# Nanobody mutations against a Citrobacter tail fiber assembly protein

The site on this tail fiber assembly protein, from the Citrobacter freundii complex, posed a mixed chemical problem. Its helices presented aliphatic side chains beside a cluster of acidic ones, so a binder had to cover greasy surface while accommodating nearby charges.

Target sequence: MPAWIDKPPITHAEEVIKANNEKHGRIVEAVNLMNNNQWVGKAILGRLDVNEMKMYNVWLDYLEKLEAVDPSTASNIIFPDKPC

Starting nanobody (VHH), numbered sequentially rather than by an antibody scheme: EVQLVESGGGVVQPGGSLRLSCAASGFTLSDYLLYWYRQAAGIERELIASILSDSSIYYVDSVKGRFTISRDNSENTMYLQMNSLRAEDTGLYYCAALREARYGLVRMYWGQGTLVTVSS

Computed backbone of the complex, before any changes:
């Protein structure tokens, strides 16, 4: 297409692909963050402090919400807010 | 709603006994690794007893022979029998339950704690 023409509207199939990629990227990011904080090992050894335990549970809840996102509803998708 | 609730804490003289309970609701304790922790004032929380997935039991050296962890699956409750209590056992006692989650992660729940005071 000539560079001066706006790109065509995204199709439903393309929106689903983008939503799937967003979902996967957010899952990978969350898992990497929790692994980098070594929260799994600390949990198993009983060494999470109260604040770490709260934050770990918040990130686990975020992951569960991410898993529940249905990419086939692409144009109506609301991803959960990332924890701070 | 997922909840762990500790009870049975109180004030006891040295050499005395207490039995702590940890009642679970919203999930089944038998599916979880089970833990007791304690925290004295100004000290980090420490693991003191656990029931592992193969039902093997672990105690830290400071409580071995004095404390007994157990579970009653029909009541969905874990217990800590504490005998020969010492002043050093004073602290806030927490139960916890842990199971495998997705992506190699674990899900862990904590109770609010029950206070044990050993003093004359």
């Amino acid at each position: 297409m000539p560079a001066w023409i706006d790109k065509p509207p995204i199709t439903h199939a393309e929106e689903v692909i983008k939503a799937n990629n967003e979902k996967h990227g957010r899952i990978v990011e969350a898992v990497n963050l929790m692994n980098n904080n070594q929260w799994v090992g600390k949990a198993i050894l009983g060494r999470l402090d109260v604040n770490e335990m709260k934050m770990y549970n918040v990130w686990l809840d975020y992951l569960e919400k991410l898993e529940a996102v249905d990419p086939s509803t692409a144009s109506n998708i609301i991803f959960p807010d990332k924890p701070c | 709603e997922v909840q762990l609730v500790e009870s049975g804490g109180g004030v006891v003289q040295p050499g005395g006994s207490l039995r702590l309970s940890c009642a679970a609701s919203g999930f089944t304790l038998s599916d979880y690794l089970l833990y007791w922790y304690r925290q004295a004032a100004g000290i980090e929380r420490e693991l003191i007893a656990s029931i592992l997935s193969d039902s093997s039991i672990y105690y830290v050296d400071s409580v071995k022979g004095r404390f007994t962890i157990s579970r009653d699956n029909s009541e969905n409750t874990m217990y800590l029998q504490m005998n020969s209590l010492r002043a050093e056992d004073t602290g806030l006692y927490y139960c916890a339950a842990l199971r495998e989650a997705r992506y190699g992660l674990v899900r862990m729940y904590w109770g609010q704690g029950t206070l044990v005071t050993v003093s004359s």

All structures and effects on binding here came from computational prediction, not measurement.

The starting nanobody engaged mainly through CDR3, with framework residues Y37 and W110 also touching the target. Each variant was built on the best design so far, the incumbent, and compared with it.

## L to V at position 105

Changing L to V at position 105 weakened predicted binding. In CDR3, L105 had rested against target M34, V40 and L60, and the variant could not be placed reliably. Valine probably fell short of this hydrophobic patch.

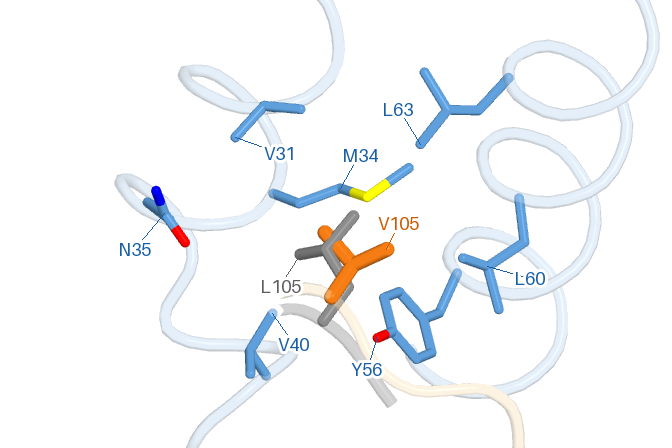
L to V at position 105, with the old side chain gray, the new one orange and target residues, including M34, V40 and L60, blue. In every panel, a dashed line is a polar contact in that particular model; a bond that most other predictions lack is treated as absent in the text.

## Y to G at position 103, V to I at 106, M to F at 108

This CDR3 variant combined Y to G at position 103, V to I at 106 and M to F at 108, and it ranked far lower. Binder Y103 had covered target I27, V31, L63 and E67, while V106 and M108 met the region around target A43 and I44. No dependable pose emerged, and the mutations' effects could not be separated.

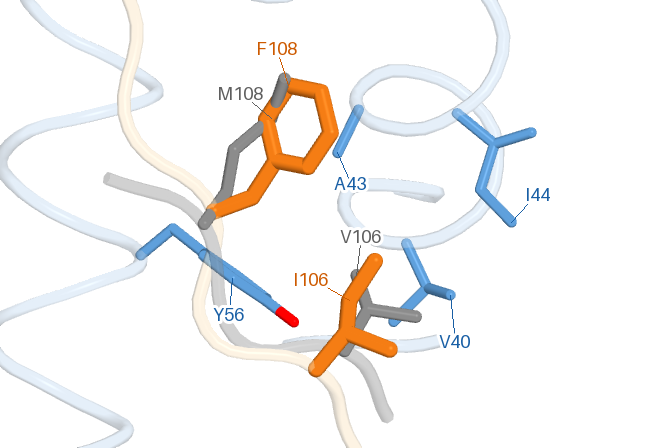
V to I at position 106 and M to F at 108, near target V40, A43, I44 and Y56.

## Y to G at position 103

Alone, Y to G at position 103 underperformed in silico. Glycine removed both the ring and its hydrogen bond to target E67, and the pose became uncertain. The milder loss suggested that the other mutations in the preceding variant had added harm.

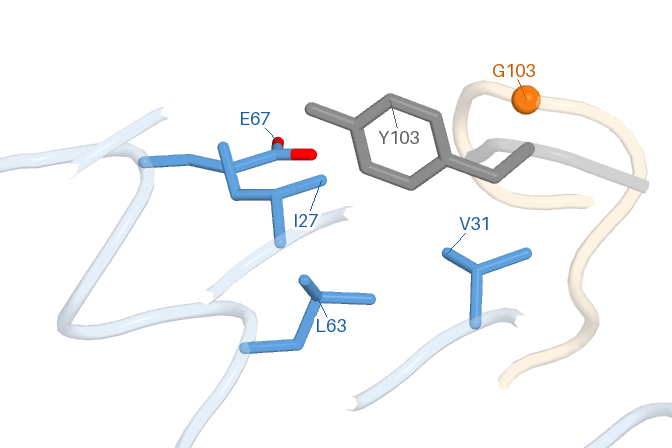
Y to G at position 103, beside target I27, V31, L63 and E67.

## R to D at position 107

Predicted affinity fell with R to D at position 107. The CDR3 arginine had lain against target L60 and formed salt bridges with D61 and E64. New contacts were unresolved, but aspartate would be expected to repel those acids.

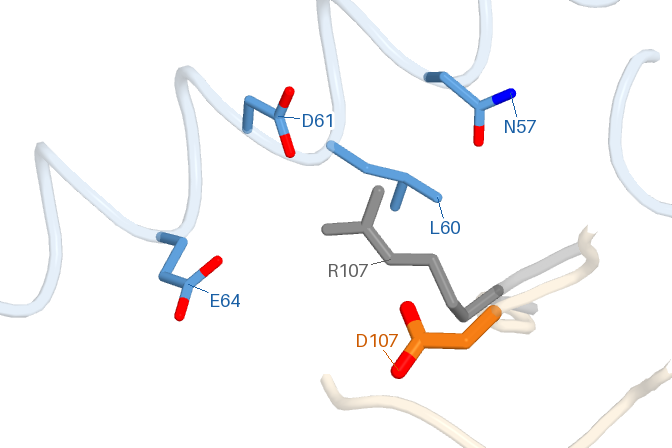
R to D at position 107, with target N57, L60, D61 and E64.

## Y to V at position 103

The variant with Y to V at position 103 ranked lower. It had no convincing placement. Valine, though hydrophobic, presumably could not span the surface from target I27 to L63, and it offered no hydroxyl to E67.

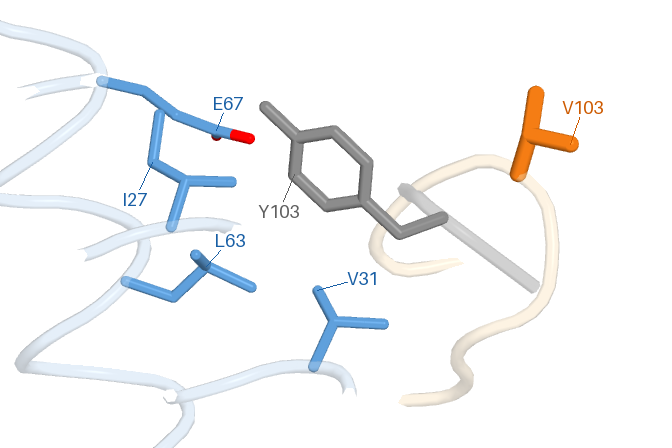
Y to V at position 103, facing target I27, V31, L63 and E67.

## R to N at position 107

R to N at position 107 gave weaker predicted binding. The pose was unreliable even with a neutral residue facing target D61 and E64, suggesting that polarity could not replace arginine's charge and reach.

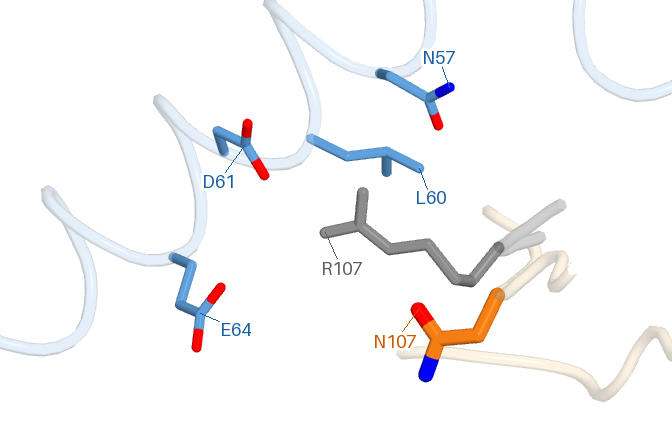
R to N at position 107, near target N57, L60, D61 and E64.

## R to T at position 102, V to G at 106, M to F at 108

With R to T at position 102, V to G at 106 and M to F at 108, predicted affinity fell sharply. These CDR3 changes removed the arginine paired with target E67, stripped the side chain touching V40, I44 and Y56, and put a ring where methionine had met A43. Without a trustworthy pose, no single cause stood out.

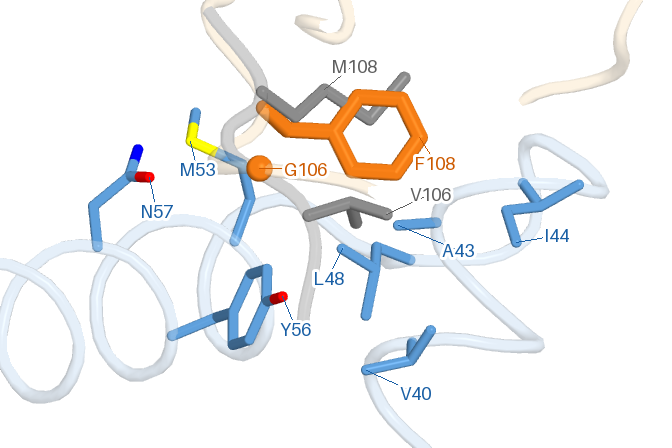
V to G at position 106 and M to F at 108, laid onto the earlier design's pose near target V40, A43, I44 and Y56.

## L to D at position 105

L to D at position 105 underperformed heavily in silico. Its placement was unresolved, but burying a carboxylate among target M34, V40 and L60 would plausibly cost more than shortening the side chain to valine had.

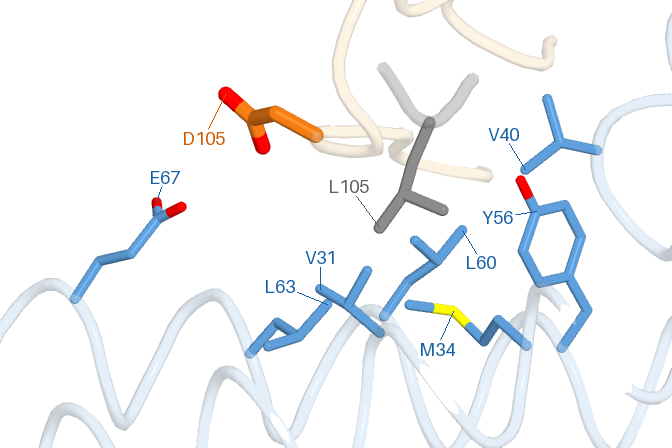
L to D at position 105, among target V31, M34, V40 and L60.

## V to T at position 106

Predicted binding was weaker after V to T at position 106. Valine had touched target V40, I44 and Y56, and its backbone had hydrogen-bonded to Y56. Threonine gave no reliable pose despite its similar shape, perhaps because a hydroxyl suited these nonpolar neighbours poorly.

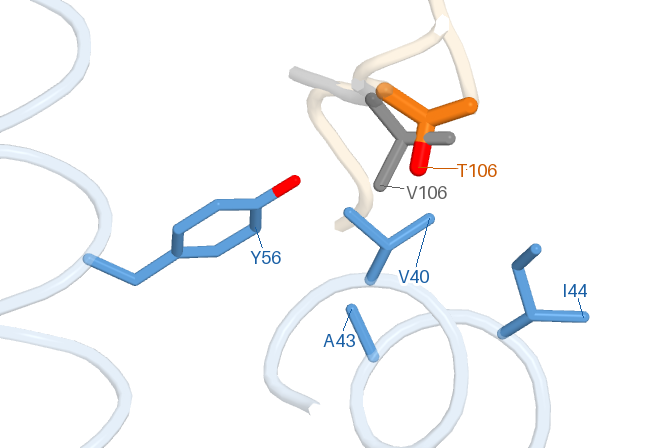
V to T at position 106, beside target V40, A43, I44 and Y56.

## R to P at position 102

R to P at position 102 ranked higher, and the variant became the incumbent. Proline gave up the salt bridge to target E67 but still lay against that residue. Binder W110 traded target M53 for L45 and gained a hydrogen bond to the A43 backbone, while binder V106 lost target V40. Proline may have stiffened CDR3 in a useful shape.

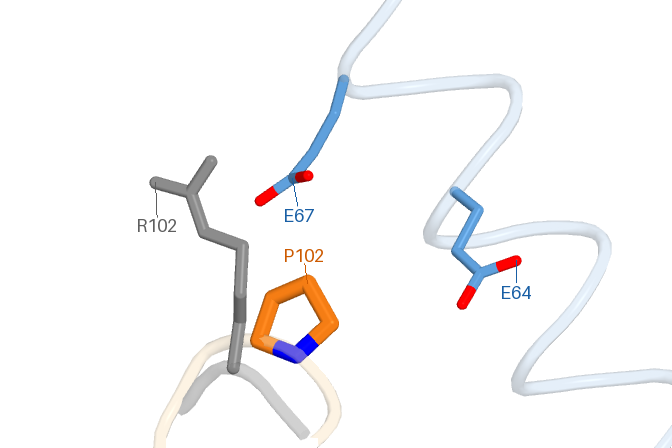
R to P at position 102, with target E64 and E67.

## L to E at position 105, V to W at 106, R to Y at 107

Together, L to E at position 105, V to W at 106 and R to Y at 107 made predicted binding much weaker. No credible pose remained. Charge in the hydrophobic patch, bulk beside target I44 and lost salt bridges to D61 and E64 were all possible causes.

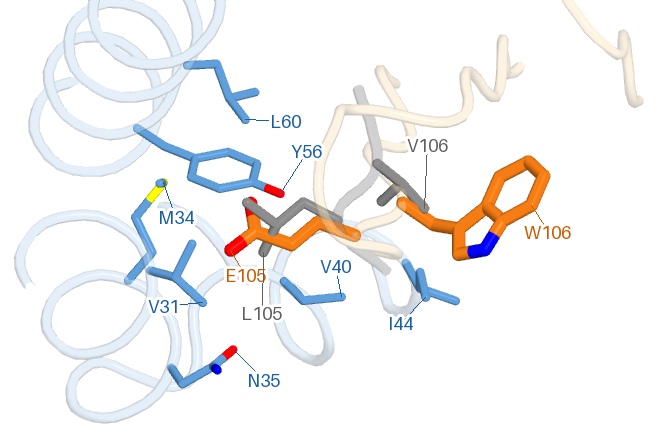
V to W at position 106 and L to E at 105, laid onto the earlier design's pose near target M34, V40, I44 and L60.

## V to I at position 106

V to I at position 106 ranked about level with the incumbent and was not kept. Isoleucine preserved the contact with target I44 and the backbone hydrogen bond to Y56, although binder W110 lost target L45. The extra carbon appeared to be tolerated.

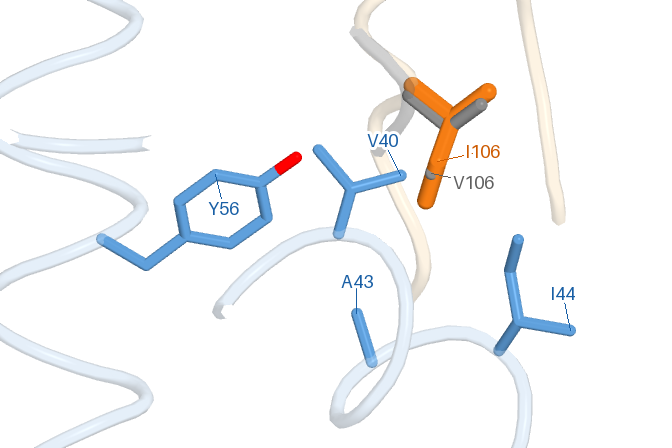
V to I at position 106, near target V40, A43, I44 and Y56.

## R to Y at position 99, G to Y at 104, R to Y at 107

A variant carrying R to Y at position 99, G to Y at 104 and R to Y at 107 ranked far lower. Both CDR3 arginines had paired with target E64, and the glycine had only grazed V40. Lost charge or crowding could have been responsible, but the pose was too uncertain to tell.

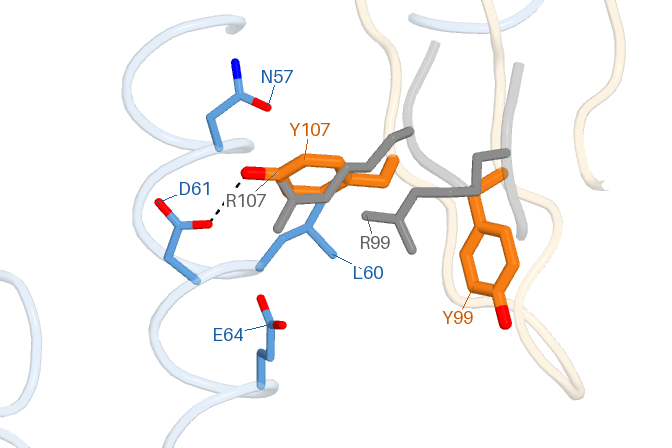
R to Y at positions 99 and 107, with target N57, L60, D61 and E64.

## L to M at position 105

Predicted affinity rose with L to M at position 105, which was carried forward. Methionine kept target M34 and L60 and reached V31 in place of V40, so its longer, flexible chain may have fitted the patch better.

Elsewhere, binder Y35 gained a hydrogen bond to the target I44 backbone, and binder L98 and V106 regained target I44 and V40, respectively. Binder R99, R107 and M108 lost their respective links to target E64, N57 and A43.

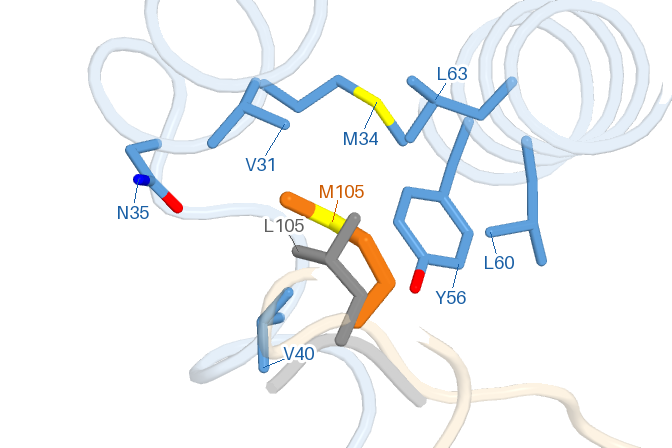
L to M at position 105, among target V31, M34, V40 and L60.

## R to I at position 107

R to I at position 107 greatly weakened predicted binding. The variant could not be positioned with confidence. Isoleucine might have suited target L60 but, like aspartate and asparagine, could not form salt bridges with D61 and E64.

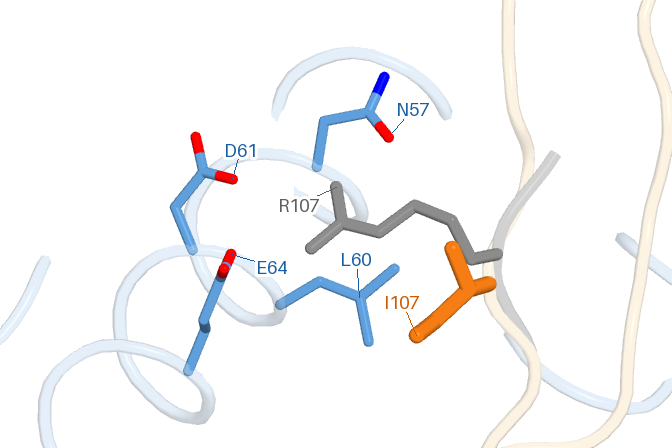
R to I at position 107, facing target N57, L60, D61 and E64.

## L to S at position 52, A to L at 101, Y to W at 109

The combination of L to S at position 52, A to L at 101 and Y to W at 109 outperformed the incumbent in silico and replaced it. None of the old residues had made steady target contact, nor did S52 in CDR2. In CDR3, however, L101 now met target L60 and W109 met target N57.

The links from binder R99, R107 and M108 returned, while those recently gained by Y35, L98 and V106 disappeared. Larger side chains plausibly covered more surface, though no mutation was tested alone.

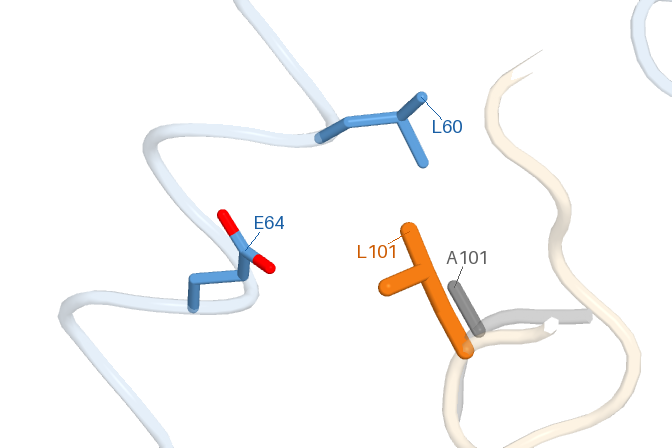
A to L at position 101, beside target L60 and E64.

## M to L at position 108

After M to L at position 108, predicted affinity fell steeply. Leucine touched target A43 and I44 just as methionine had, but binder V106 lost target I44 and binder W110 lost target L45. Branching may have displaced these neighbours, although the contacts did not explain so large a drop.

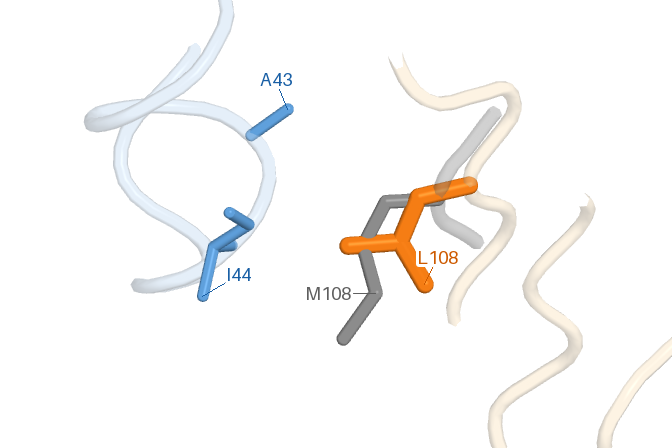
M to L at position 108, with target A43 and I44.

## Y to Q at position 103, M to W at 105, W to Y at 109

Combining Y to Q at position 103, M to W at 105 and W to Y at 109 produced a variant that ranked far lower. It removed the ring covering target I27 and L63, added bulk near M34 and shrank the residue against N57. No pose was secure enough to distinguish these effects.

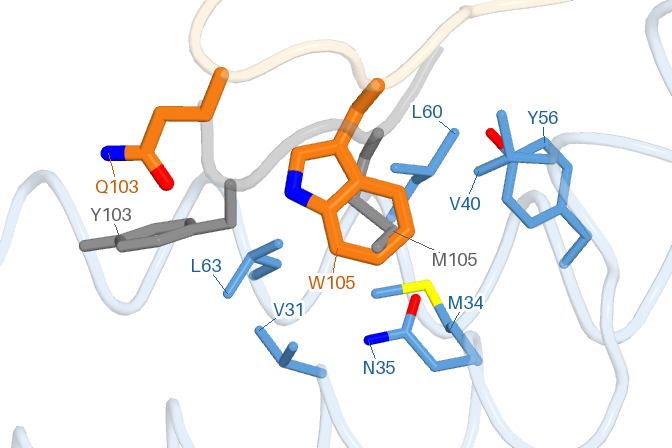
M to W at position 105 and Y to Q at 103, near target V31, M34, L60 and L63.

## R to N at position 99

R to N at position 99 underperformed in silico. Asparagine made no lasting contact, so losing the salt bridge to target E64 probably contributed. Binder Y37, L98 and V106 gained contacts around target I44 and V40, but binder W109 lost target N57 and binder W110 lost target A43 and L45.

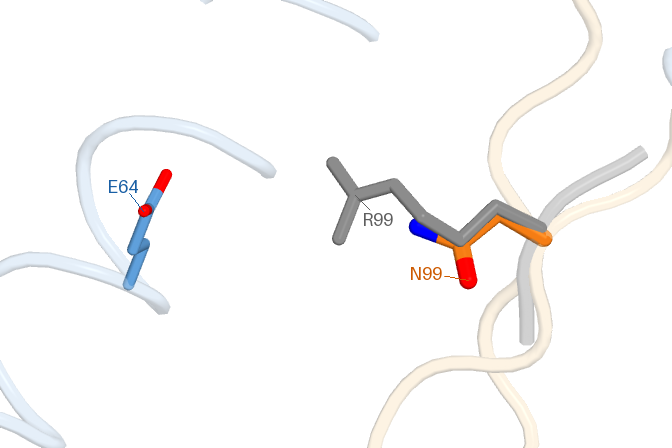
R to N at position 99, with target E64.

## The final design

The best design carried L to S at position 52, A to L at 101, R to P at 102, L to M at 105 and Y to W at 109. It ranked far higher than the start, and its interface was predicted with moderate confidence.

Final sequence: EVQLVESGGGVVQPGGSLRLSCAASGFTLSDYLLYWYRQAAGIERELIASISSDSSIYYVDSVKGRFTISRDNSENTMYLQMNSLRAEDTGLYYCAALRELPYGMVRMWWGQGTLVTVSS

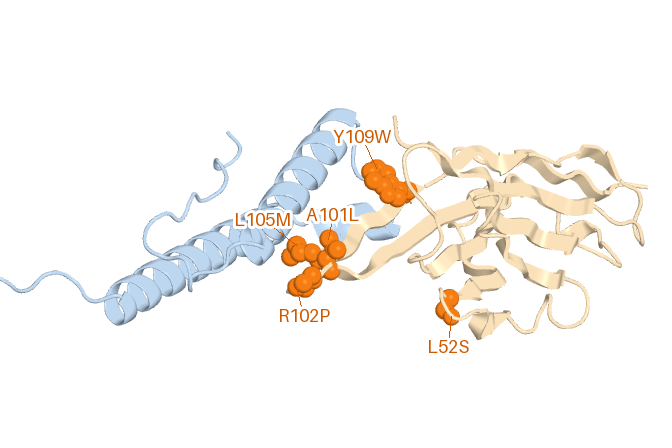
The final complex, with the target pale blue, the binder pale orange and side chains that differ from the start as orange spheres.

## What this target wants from a binder

The predictions favored a CDR3 that matched both chemistries of the site. On the hydrophobic side, this meant tyrosine at 103 to cover target I27, V31 and L63 and hydrogen-bond to E67, methionine at 105 against target M34 and L60, and valine or isoleucine at 106 beside target I44. Methionine was strongly preferred to leucine at 108. On the acidic side, binder R107 paired with target D61 and E64, and binder R99 with target E64.

Proline was favored over arginine at 102, so not every salt bridge needed keeping. Binder L101 and W109 extended the interface, though they were supported only as a group with S52, and framework W110 met target A43, L45 and G46.

The predictions argued against small residues at 103, shorter or acidic ones at 105, a polar one at 106, and giving up the positive charge at 99 or 107.